Designing a nanobody against FdhD

FdhD is a bacterial sulfur carrier protein that helps activate formate dehydrogenases. The site addressed here is an exposed strand with its neighboring loops and helices, mixing hydrophobic side chains, charges and accessible backbone.

Target: MSAGKNTTFYQALHCNKKGVCQIDSIELIGEEPLMIRVEDKPYSVVMRTPGEEVFHAAGICLGEGIVDSPDDFKTIGHDINLDPNIVDIWLTPERKKKIPDLLKRKSYISQTSCGICGKQLIKDLHQVLIPAEDGFKVDIEGIFNCVKMLSKKQNYYPRTRGSHAALLFDDQLEILTFAEDVGRHNALDKAIGKAFMDRTLSKASLLVLSSRISYELVQKAARAHLPMIISKSRPTALAVQMGQSLNMTLACAFEGSKLLVLCGEDRIIKK

Starting nanobody: QVQLQESGGGLVQPGGSLRLSCAASGTSSFKYFSGWYRQAPGKERELVASIGSAGKTDYAESVEGRFTISRDNVKNTLYLQMNSLKPEDTAMYYCRDFVSNSWGQGTQVTVSS

Predicted complex (target, then binder):
Amino acid sequence: MSAGKNTTFYQALHCNKKGVCQIDSIELIGEEPLMIRVEDKPYSVVMRTPGEEVFHAAGICLGEGIVDSPDDFKTIGHDINLDPNIVDIWLTPERKKKIPDLLKRKSYISQTSCGICGKQLIKDLHQVLIPAEDGFKVDIEGIFNCVKMLSKKQNYYPRTRGSHAALLFDDQLEILTFAEDVGRHNALDKAIGKAFMDRTLSKASLLVLSSRISYELVQKAARAHLPMIISKSRPTALAVQMGQSLNMTLACAFEGSKLLVLCGEDRIIKK
Amino acid sequence: QVQLQESGGGLVQPGGSLRLSCAASGTSSFKYFSGWYRQAPGKERELVASIGSAGKTDYAESVEGRFTISRDNVKNTLYLQMNSLKPEDTAMYYCRDFVSNSWGQGTQVTVSS
Repeated sequence: MSAGKNTTFYQALHCNKKGVCQIDSIELIGEEPLMIRVEDKPYSVVMRTPGEEVFHAAGICLGEGIVDSPDDFKTIGHDINLDPNIVDIWLTPERKKKIPDLLKRKSYISQTSCGICGKQLIKDLHQVLIPAEDGFKVDIEGIFNCVKMLSKKQNYYPRTRGSHAALLFDDQLEILTFAEDVGRHNALDKAIGKAFMDRTLSKASLLVLSSRISYELVQKAARAHLPMIISKSRPTALAVQMGQSLNMTLACAFEGSKLLVLCGEDRIIKK
Repeated sequence: QVQLQESGGGLVQPGGSLRLSCAASGTSSFKYFSGWYRQAPGKERELVASIGSAGKTDYAESVEGRFTISRDNVKNTLYLQMNSLKPEDTAMYYCRDFVSNSWGQGTQVTVSS
């Protein structure tokens, strides 16, 4: 059967403070499970807005170290019965030989994140993540233009108020990929996955997020070698510590005209 | 709308050759991952060959060395060159666009003396 809808109309009672009510038809963001299988075994189930499932799965695989290149996939696609909520991933024999070591490291970090301090988590991440390279710079006007473009690209949010978005730019501030999803992690995975599968991810230099930056979003961006993240909300403290240790620039744009630069300010041209 | 149209099947003697084609329309995703599957009577549909975005190919062990997959991204067409055909290659052959989650209707290949 076809994938579920990415938005759905629903009847709702719209009331003001005086208790005057009317029935309105409102649009709500879709949320359905996606099963990701690797080598015929369940790997992950994520709740996401339907659409772009193969790119979403590719982004997850990159972020979690299942692959380093699209060539590590033997195949990636929906299951053989065309279930829109299942993506099947098969790896090359060469990549499979490397996965147990990578999975042990990722599994160790997952297993030890509960109850550990941020200093230990950052040390563990340096064993699997490479600091961002220098070279990319952008002025403040360019940053705000990129932030404005996120709002212009968002299609679900104006209609549902229930989605997040990720937008990737190259070093000339041209759009590479965009994705929108009920989940902020899903939006980033979809955007990264598209650029990854297009083989344009190496050009990506600036990421704009509609949400706050969490440590998981920094990890995903670092796996994609992204040097800069601009968000619309303040990052978490751990995300800033990770960004600092990985030589990344993290900033948030607020009040329509202000920018807080939390780390990596030498990539920002301040004229 | 995505449409995949296979052609090139037929009856051939053991040791013979056939070239299958699959023309895709209504999609730009054929270039990422596409491939050929086959289904013999009473058996499950199996992957025969796949081709990725940089042209990297992969083959089922049973056909390696005999079959060659290729893709023309300008014509949006997938090909399968089948040489040294054996009776066990008899099946309905389907092309697939892995990203758009689409199958063709199939083309029959029959290898018999």

Residues are numbered sequentially along each chain, without an antibody scheme. All structures and binding effects here come from computation rather than measurement. Every mutation is in the nanobody, and each variant is made from and compared with the best design so far, called the reference.

1. Changing tyrosine 32 to methionine and aspartate 58 to tyrosine gives a far poorer predicted binder. In CDR1, Tyr32 rests against target Phe55, Met197 and Asp198, hydrogen-bonding to the last, while CDR2's Asp58 forms a salt bridge with target Lys74. Neither replacement preserves that polar chemistry, and the variant cannot be placed reliably.

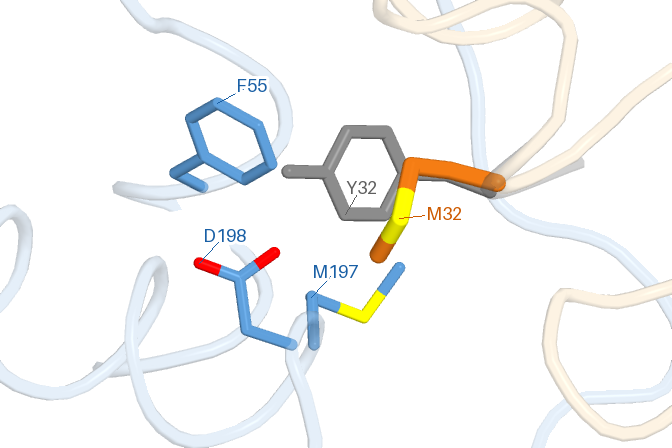
Tyrosine 32 to methionine, overlaid on the earlier pose near Phe55, Met197 and Asp198, with the old side chain gray, the new one orange and the target blue. In every panel, a dashed line is a polar contact in that particular model; only those that persist from model to model count as bonds in the text.

2. With phenylalanine 98 to methionine and valine 99 to isoleucine in CDR3, predicted binding is much poorer. Phe98 lies along target Thr75, Ile76 and Gly77, and Val99 meets target Val54 and Phe55. The binding mode becomes uncertain although both replacements are hydrophobic, suggesting that shape matters at one or both positions.

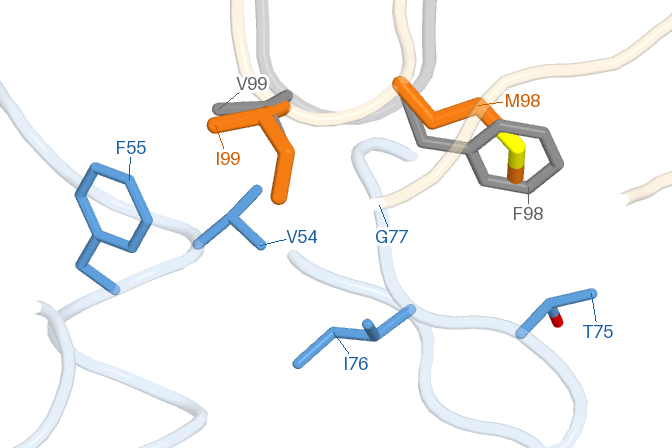
Phenylalanine 98 to methionine and valine 99 to isoleucine, with target Val54, Phe55 and Thr75 to Gly77.

3. Mutating serine 50 to tyrosine makes a far poorer predicted binder. This CDR2 serine only grazes target Lys74 and Thr75. No dependable complex emerges with tyrosine, perhaps because the ring has too little room.

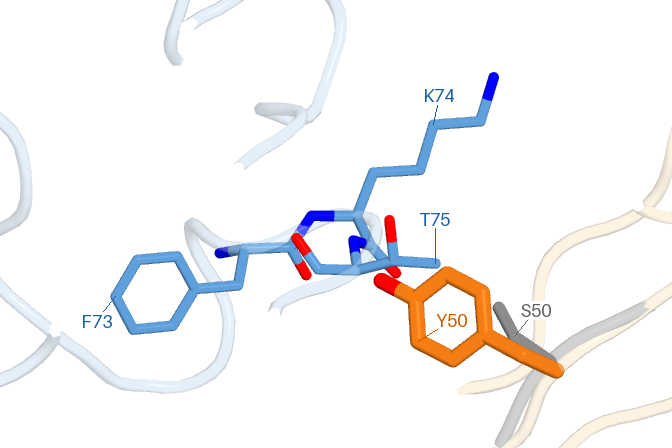
Serine 50 to tyrosine, overlaid on the earlier pose beside target Phe73, Lys74 and Thr75.

4. Serine 53 to threonine plus serine 100 to threonine leaves predicted binding about the same. In CDR2, Thr53 keeps serine's hydrogen bond to target Arg199 and adds contact with Met197, while CDR3's Thr100 just brushes target His78. Losses may offset these gains: Arg96 lets go of the target's Asp79 backbone, and Asn101 stops packing against target Leu82.

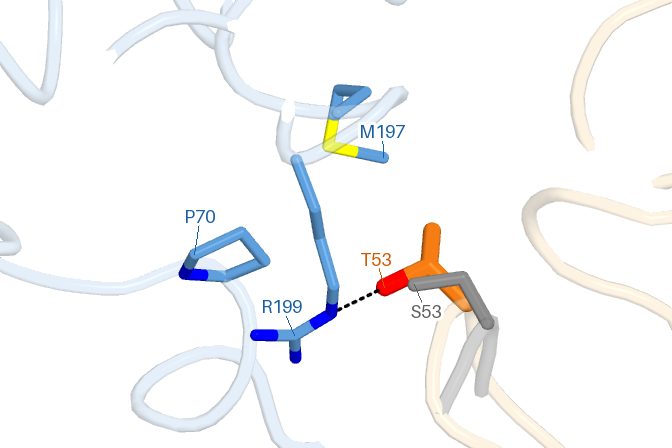
Serine 53 to threonine, with target Pro70, Met197 and Arg199.

5. Alanine 54 to glycine yields a better predicted binder. This CDR2 alanine lightly touches target Asp71 and Arg199, and glycine grazes only Arg199. The contacts do not explain the gain, though glycine may let the loop bend more comfortably. This variant becomes the reference.

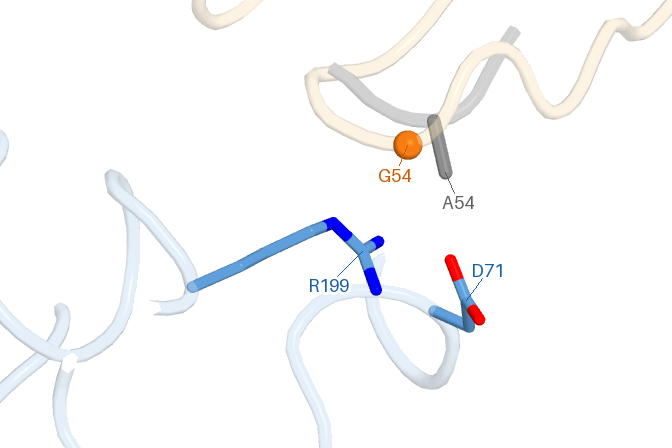
Alanine 54 to glycine, near target Asp71 and Arg199.

6. A much poorer predicted binder results from tyrosine 32 to aspartate with asparagine 101 to tryptophan. Aspartate removes the ring and would put a negative charge near target Asp198. Tryptophan adds considerable bulk where CDR3's Asn101 fits against target His78 and Leu82. Either could explain why no credible pose is found.

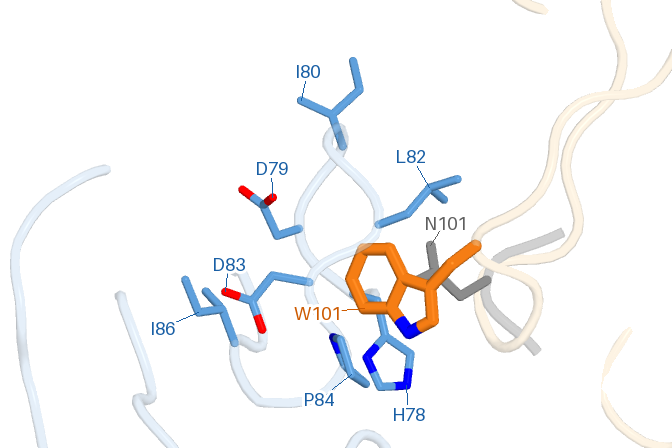
Asparagine 101 to tryptophan, overlaid on the earlier pose by the target stretch containing His78, Ile80 and Leu82.

7. Pairing arginine 96 to leucine with asparagine 101 to tyrosine also gives a far poorer predicted binder. CDR3's Arg96 hydrogen-bonds to the backbone of target His78, which a leucine side chain cannot do, and tyrosine may crowd His78 and Leu82. The nanobody's placement is too uncertain to show new contacts.

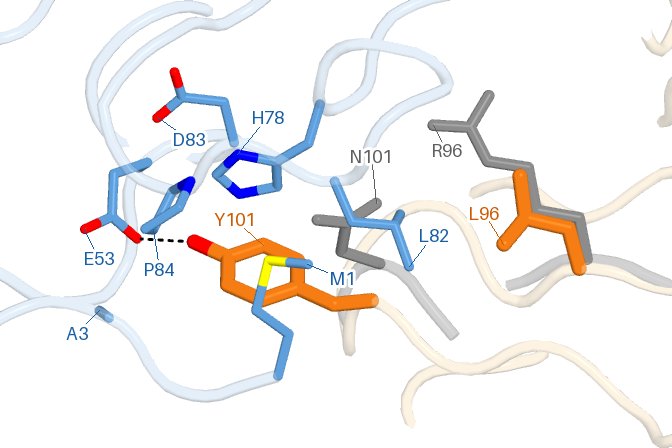
Arginine 96 to leucine and asparagine 101 to tyrosine, with target residues including His78, Leu82 and Pro84.

8. The variant with serine 53 to isoleucine and serine 102 to phenylalanine is a better predicted binder. Position 53 trades hydrogen bonds to target Arg199 and the Met197 backbone for packing against both residues, whose long side chains offer nonpolar surface. CDR3 position 102 has no lasting target contact in either form, but neighboring Asn101 gains a hydrogen bond to the target's Leu82 backbone. Either mutation could be responsible, and both enter the reference.

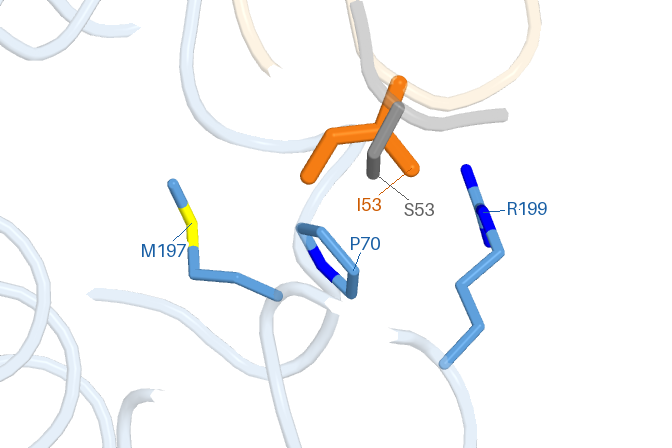
Serine 53 to isoleucine, among target Pro70, Met197 and Arg199.

9. Aspartate 58 to histidine makes a poorer predicted binder. Histidine still leans on target Lys74, but the salt bridge disappears, so the negative charge probably helps.

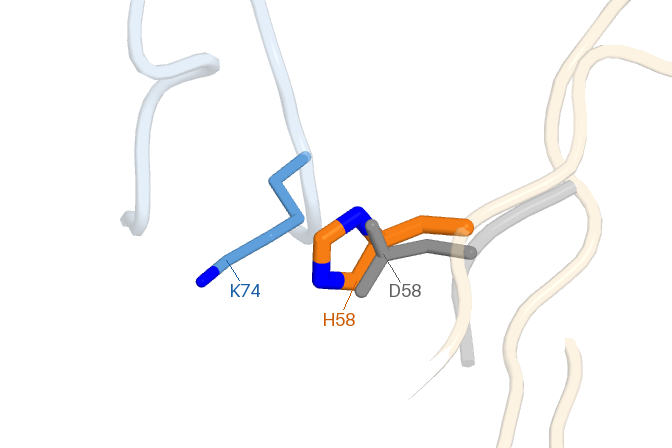
Aspartate 58 to histidine, beside target Lys74.

10. Predicted binding is far poorer after tyrosine 32 to arginine and asparagine 101 to serine. Arginine could in principle pair with target Asp198, but it lacks tyrosine's ring for Phe55 and Met197. Serine may be too short to keep asparagine's hold on target His78 and Leu82. The model finds no convincing arrangement.

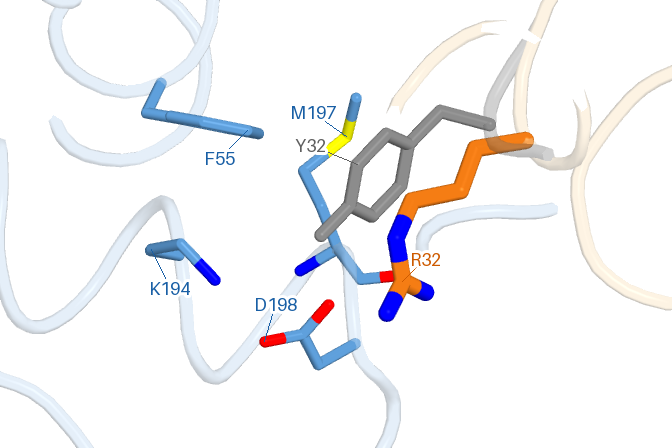
Tyrosine 32 to arginine, overlaid on the earlier pose near target Phe55, Lys194, Met197 and Asp198.

11. Together, glycine 52 to asparagine and lysine 56 to arginine in CDR2 produce a better predicted binder. Where glycine had no stable contact, Asn52 hydrogen-bonds to the backbone of target Asp71 and Phe73 and rests against Lys74. Lys56 only skimmed target Asp71 and Thr92, whereas Arg56 lies against Thr92 and forms a salt bridge with Glu94.

Elsewhere, Lys31 pairs with target Asp198, framework Arg45 meets target Ile80, and Ile53 reaches target Asp71. These gains apparently outweigh Phe98 losing contact with target Gly77 and its backbone hydrogen bond to His78. This is the new reference.

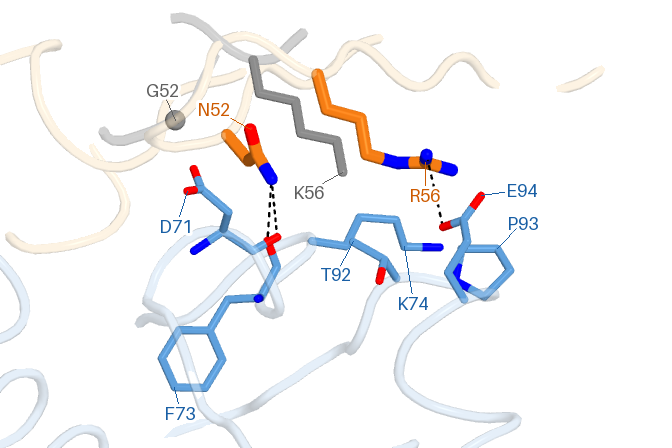
Glycine 52 to asparagine and lysine 56 to arginine, with target Asp71, Phe73, Lys74, Thr92 and Glu94.

12. Isoleucine 53 to glutamate with glycine 54 to arginine gives a much poorer predicted binder. Glu53 forms a salt bridge with target Arg199 but gives up isoleucine's packing against Pro70, Asp71 and Met197. Arg54 loses glycine's backbone hydrogen bond to target Asp71 and brings its positive charge close to Arg199. One new ion pair seems unable to cover these costs.

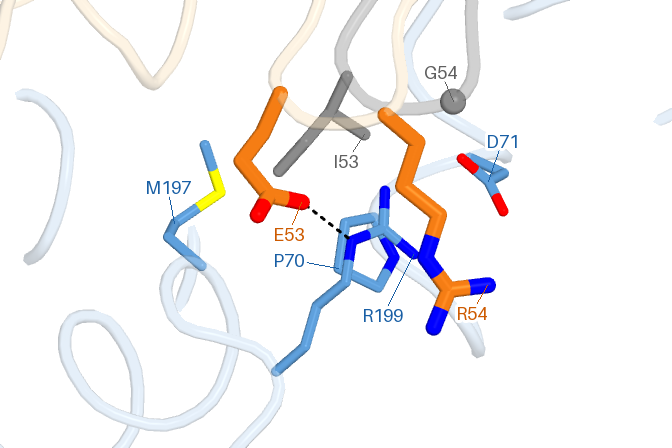
Isoleucine 53 to glutamate and glycine 54 to arginine, with target Pro70, Asp71, Met197 and Arg199.

13. Changing both phenylalanine 33 and phenylalanine 98 to tryptophan makes a far poorer predicted binder. In CDR1, Trp33 keeps contact with target Phe73, Thr75, Ile76 and Met197, swaps Lys74 for Pro70, and hydrogen-bonds to the Phe73 backbone. Trp98 extends from target Thr75 to Ile76 and Gly77. However, Asn52 loses its hold on the target's Asp71 backbone and Lys74, and Ile53 leaves Asp71, so the larger rings may displace CDR2.

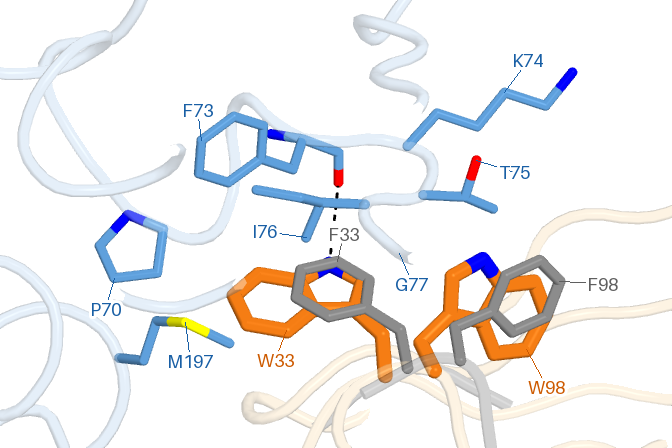
Phenylalanines 33 and 98 to tryptophan, with target Pro70, Phe73 to Gly77 and Met197.

14. On its own, arginine 56 to histidine gives a far poorer predicted binder. Shorter and mostly neutral, histidine keeps neither the contact with target Thr92 nor the salt bridge to Glu94. Arginine's reach and charge appear to matter.

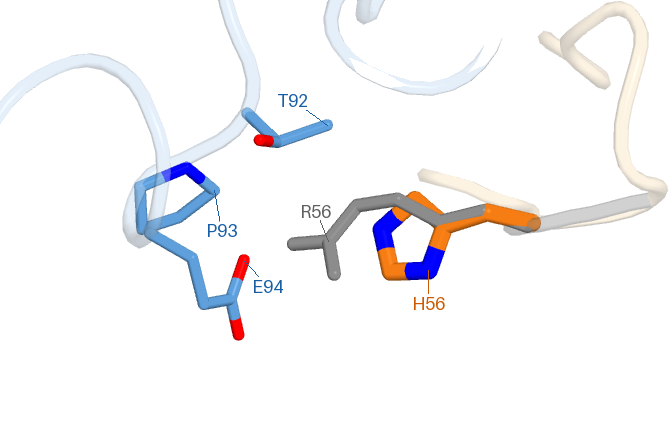
Arginine 56 to histidine, near target Thr92, Pro93 and Glu94.

15. Reverting asparagine 52 to glycine and glycine 54 to alanine leaves a much poorer predicted binder. Both positions lose their hydrogen bonds to the target around Asp71 and Phe73, Ile53 leaves target Pro70 and Asp71, and Lys31 parts from target Asp198. Phe98 regains target Gly77 and His78, apparently too little to compensate for a looser CDR2.

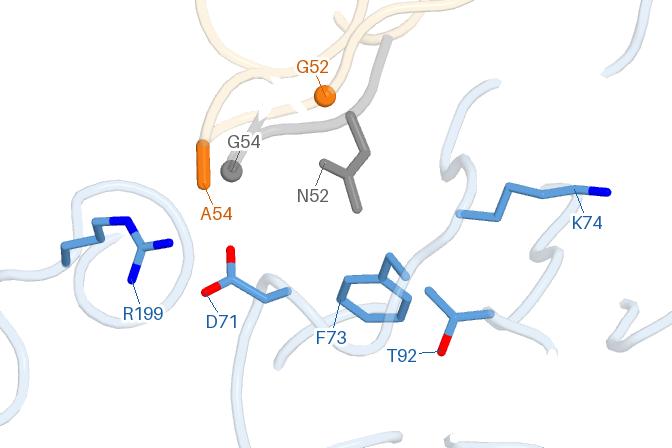
Asparagine 52 to glycine and glycine 54 to alanine, with target Asp71, Phe73, Lys74 and Arg199.

16. With isoleucine 53 to phenylalanine and aspartate 58 to asparagine, the variant is a far poorer predicted binder. Phe53 sits against target Asp198 and Arg199, leaving Pro70, Asp71 and Met197. Asn58 stays on target Lys74 and adds a hydrogen bond to its backbone, but carries no charge. Asn52 loses both its bonds to the target backbone, and Lys31 its salt bridge, suggesting a less snug fit.

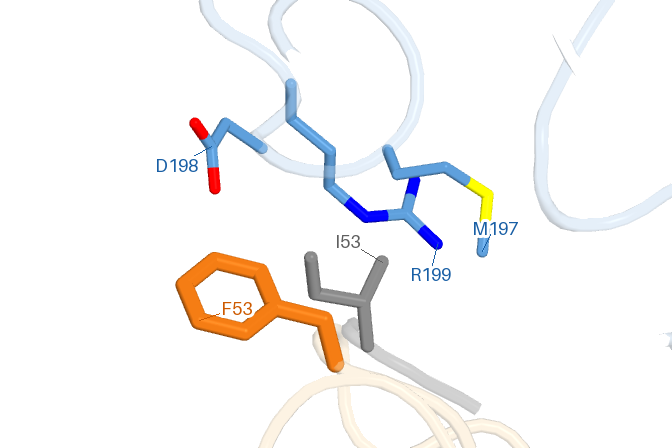
Isoleucine 53 to phenylalanine, with the old binder overlaid on the new pose near target Met197, Asp198 and Arg199.

The best design is variant 11, which differs from the start by Asn52, Ile53, Gly54, Arg56 and Phe102. It is a far better predicted binder than the starting nanobody, with a confidently modelled interface.

Final nanobody: QVQLQESGGGLVQPGGSLRLSCAASGTSSFKYFSGWYRQAPGKERELVASINIGGRTDYAESVEGRFTISRDNVKNTLYLQMNSLKPEDTAMYYCRDFVSNFWGQGTQVTVSS

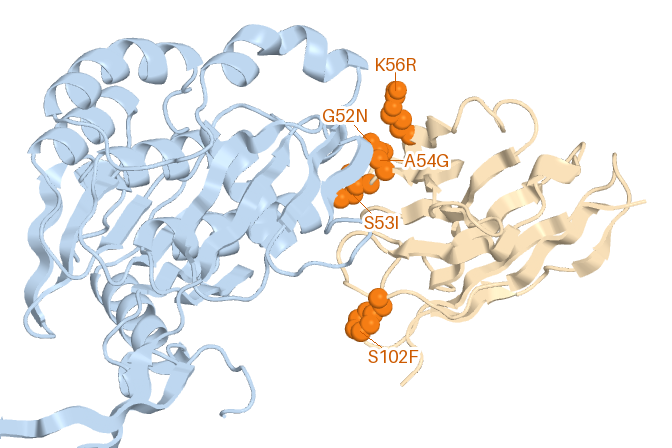
The whole final complex, with the target pale blue, the nanobody pale orange and the changed side chains as orange spheres.

The predictions favor a closely fitted CDR2: asparagine at 52 for the target's exposed Asp71 and Phe73 backbone, a branched hydrophobic residue at 53 between Pro70 and Met197, and glycine at 54. Arginine at 56 reaches target Glu94, and aspartate at 58 suits the area around target Lys74.

They also favor keeping Tyr32, Phe33, Phe98 and Val99 against the target's Phe55, Met197 and central strand, Arg96 and Asn101 by target His78 and Leu82, and framework Tyr37 and Trp103 on target Ile80. Mutations among these were only tried in pairs, and the two framework residues never changed, so their individual importance is uncertain. The predictions argue against a large ring at 50, a positive charge beside target Arg199, and extra bulk that adds contacts while loosening CDR2.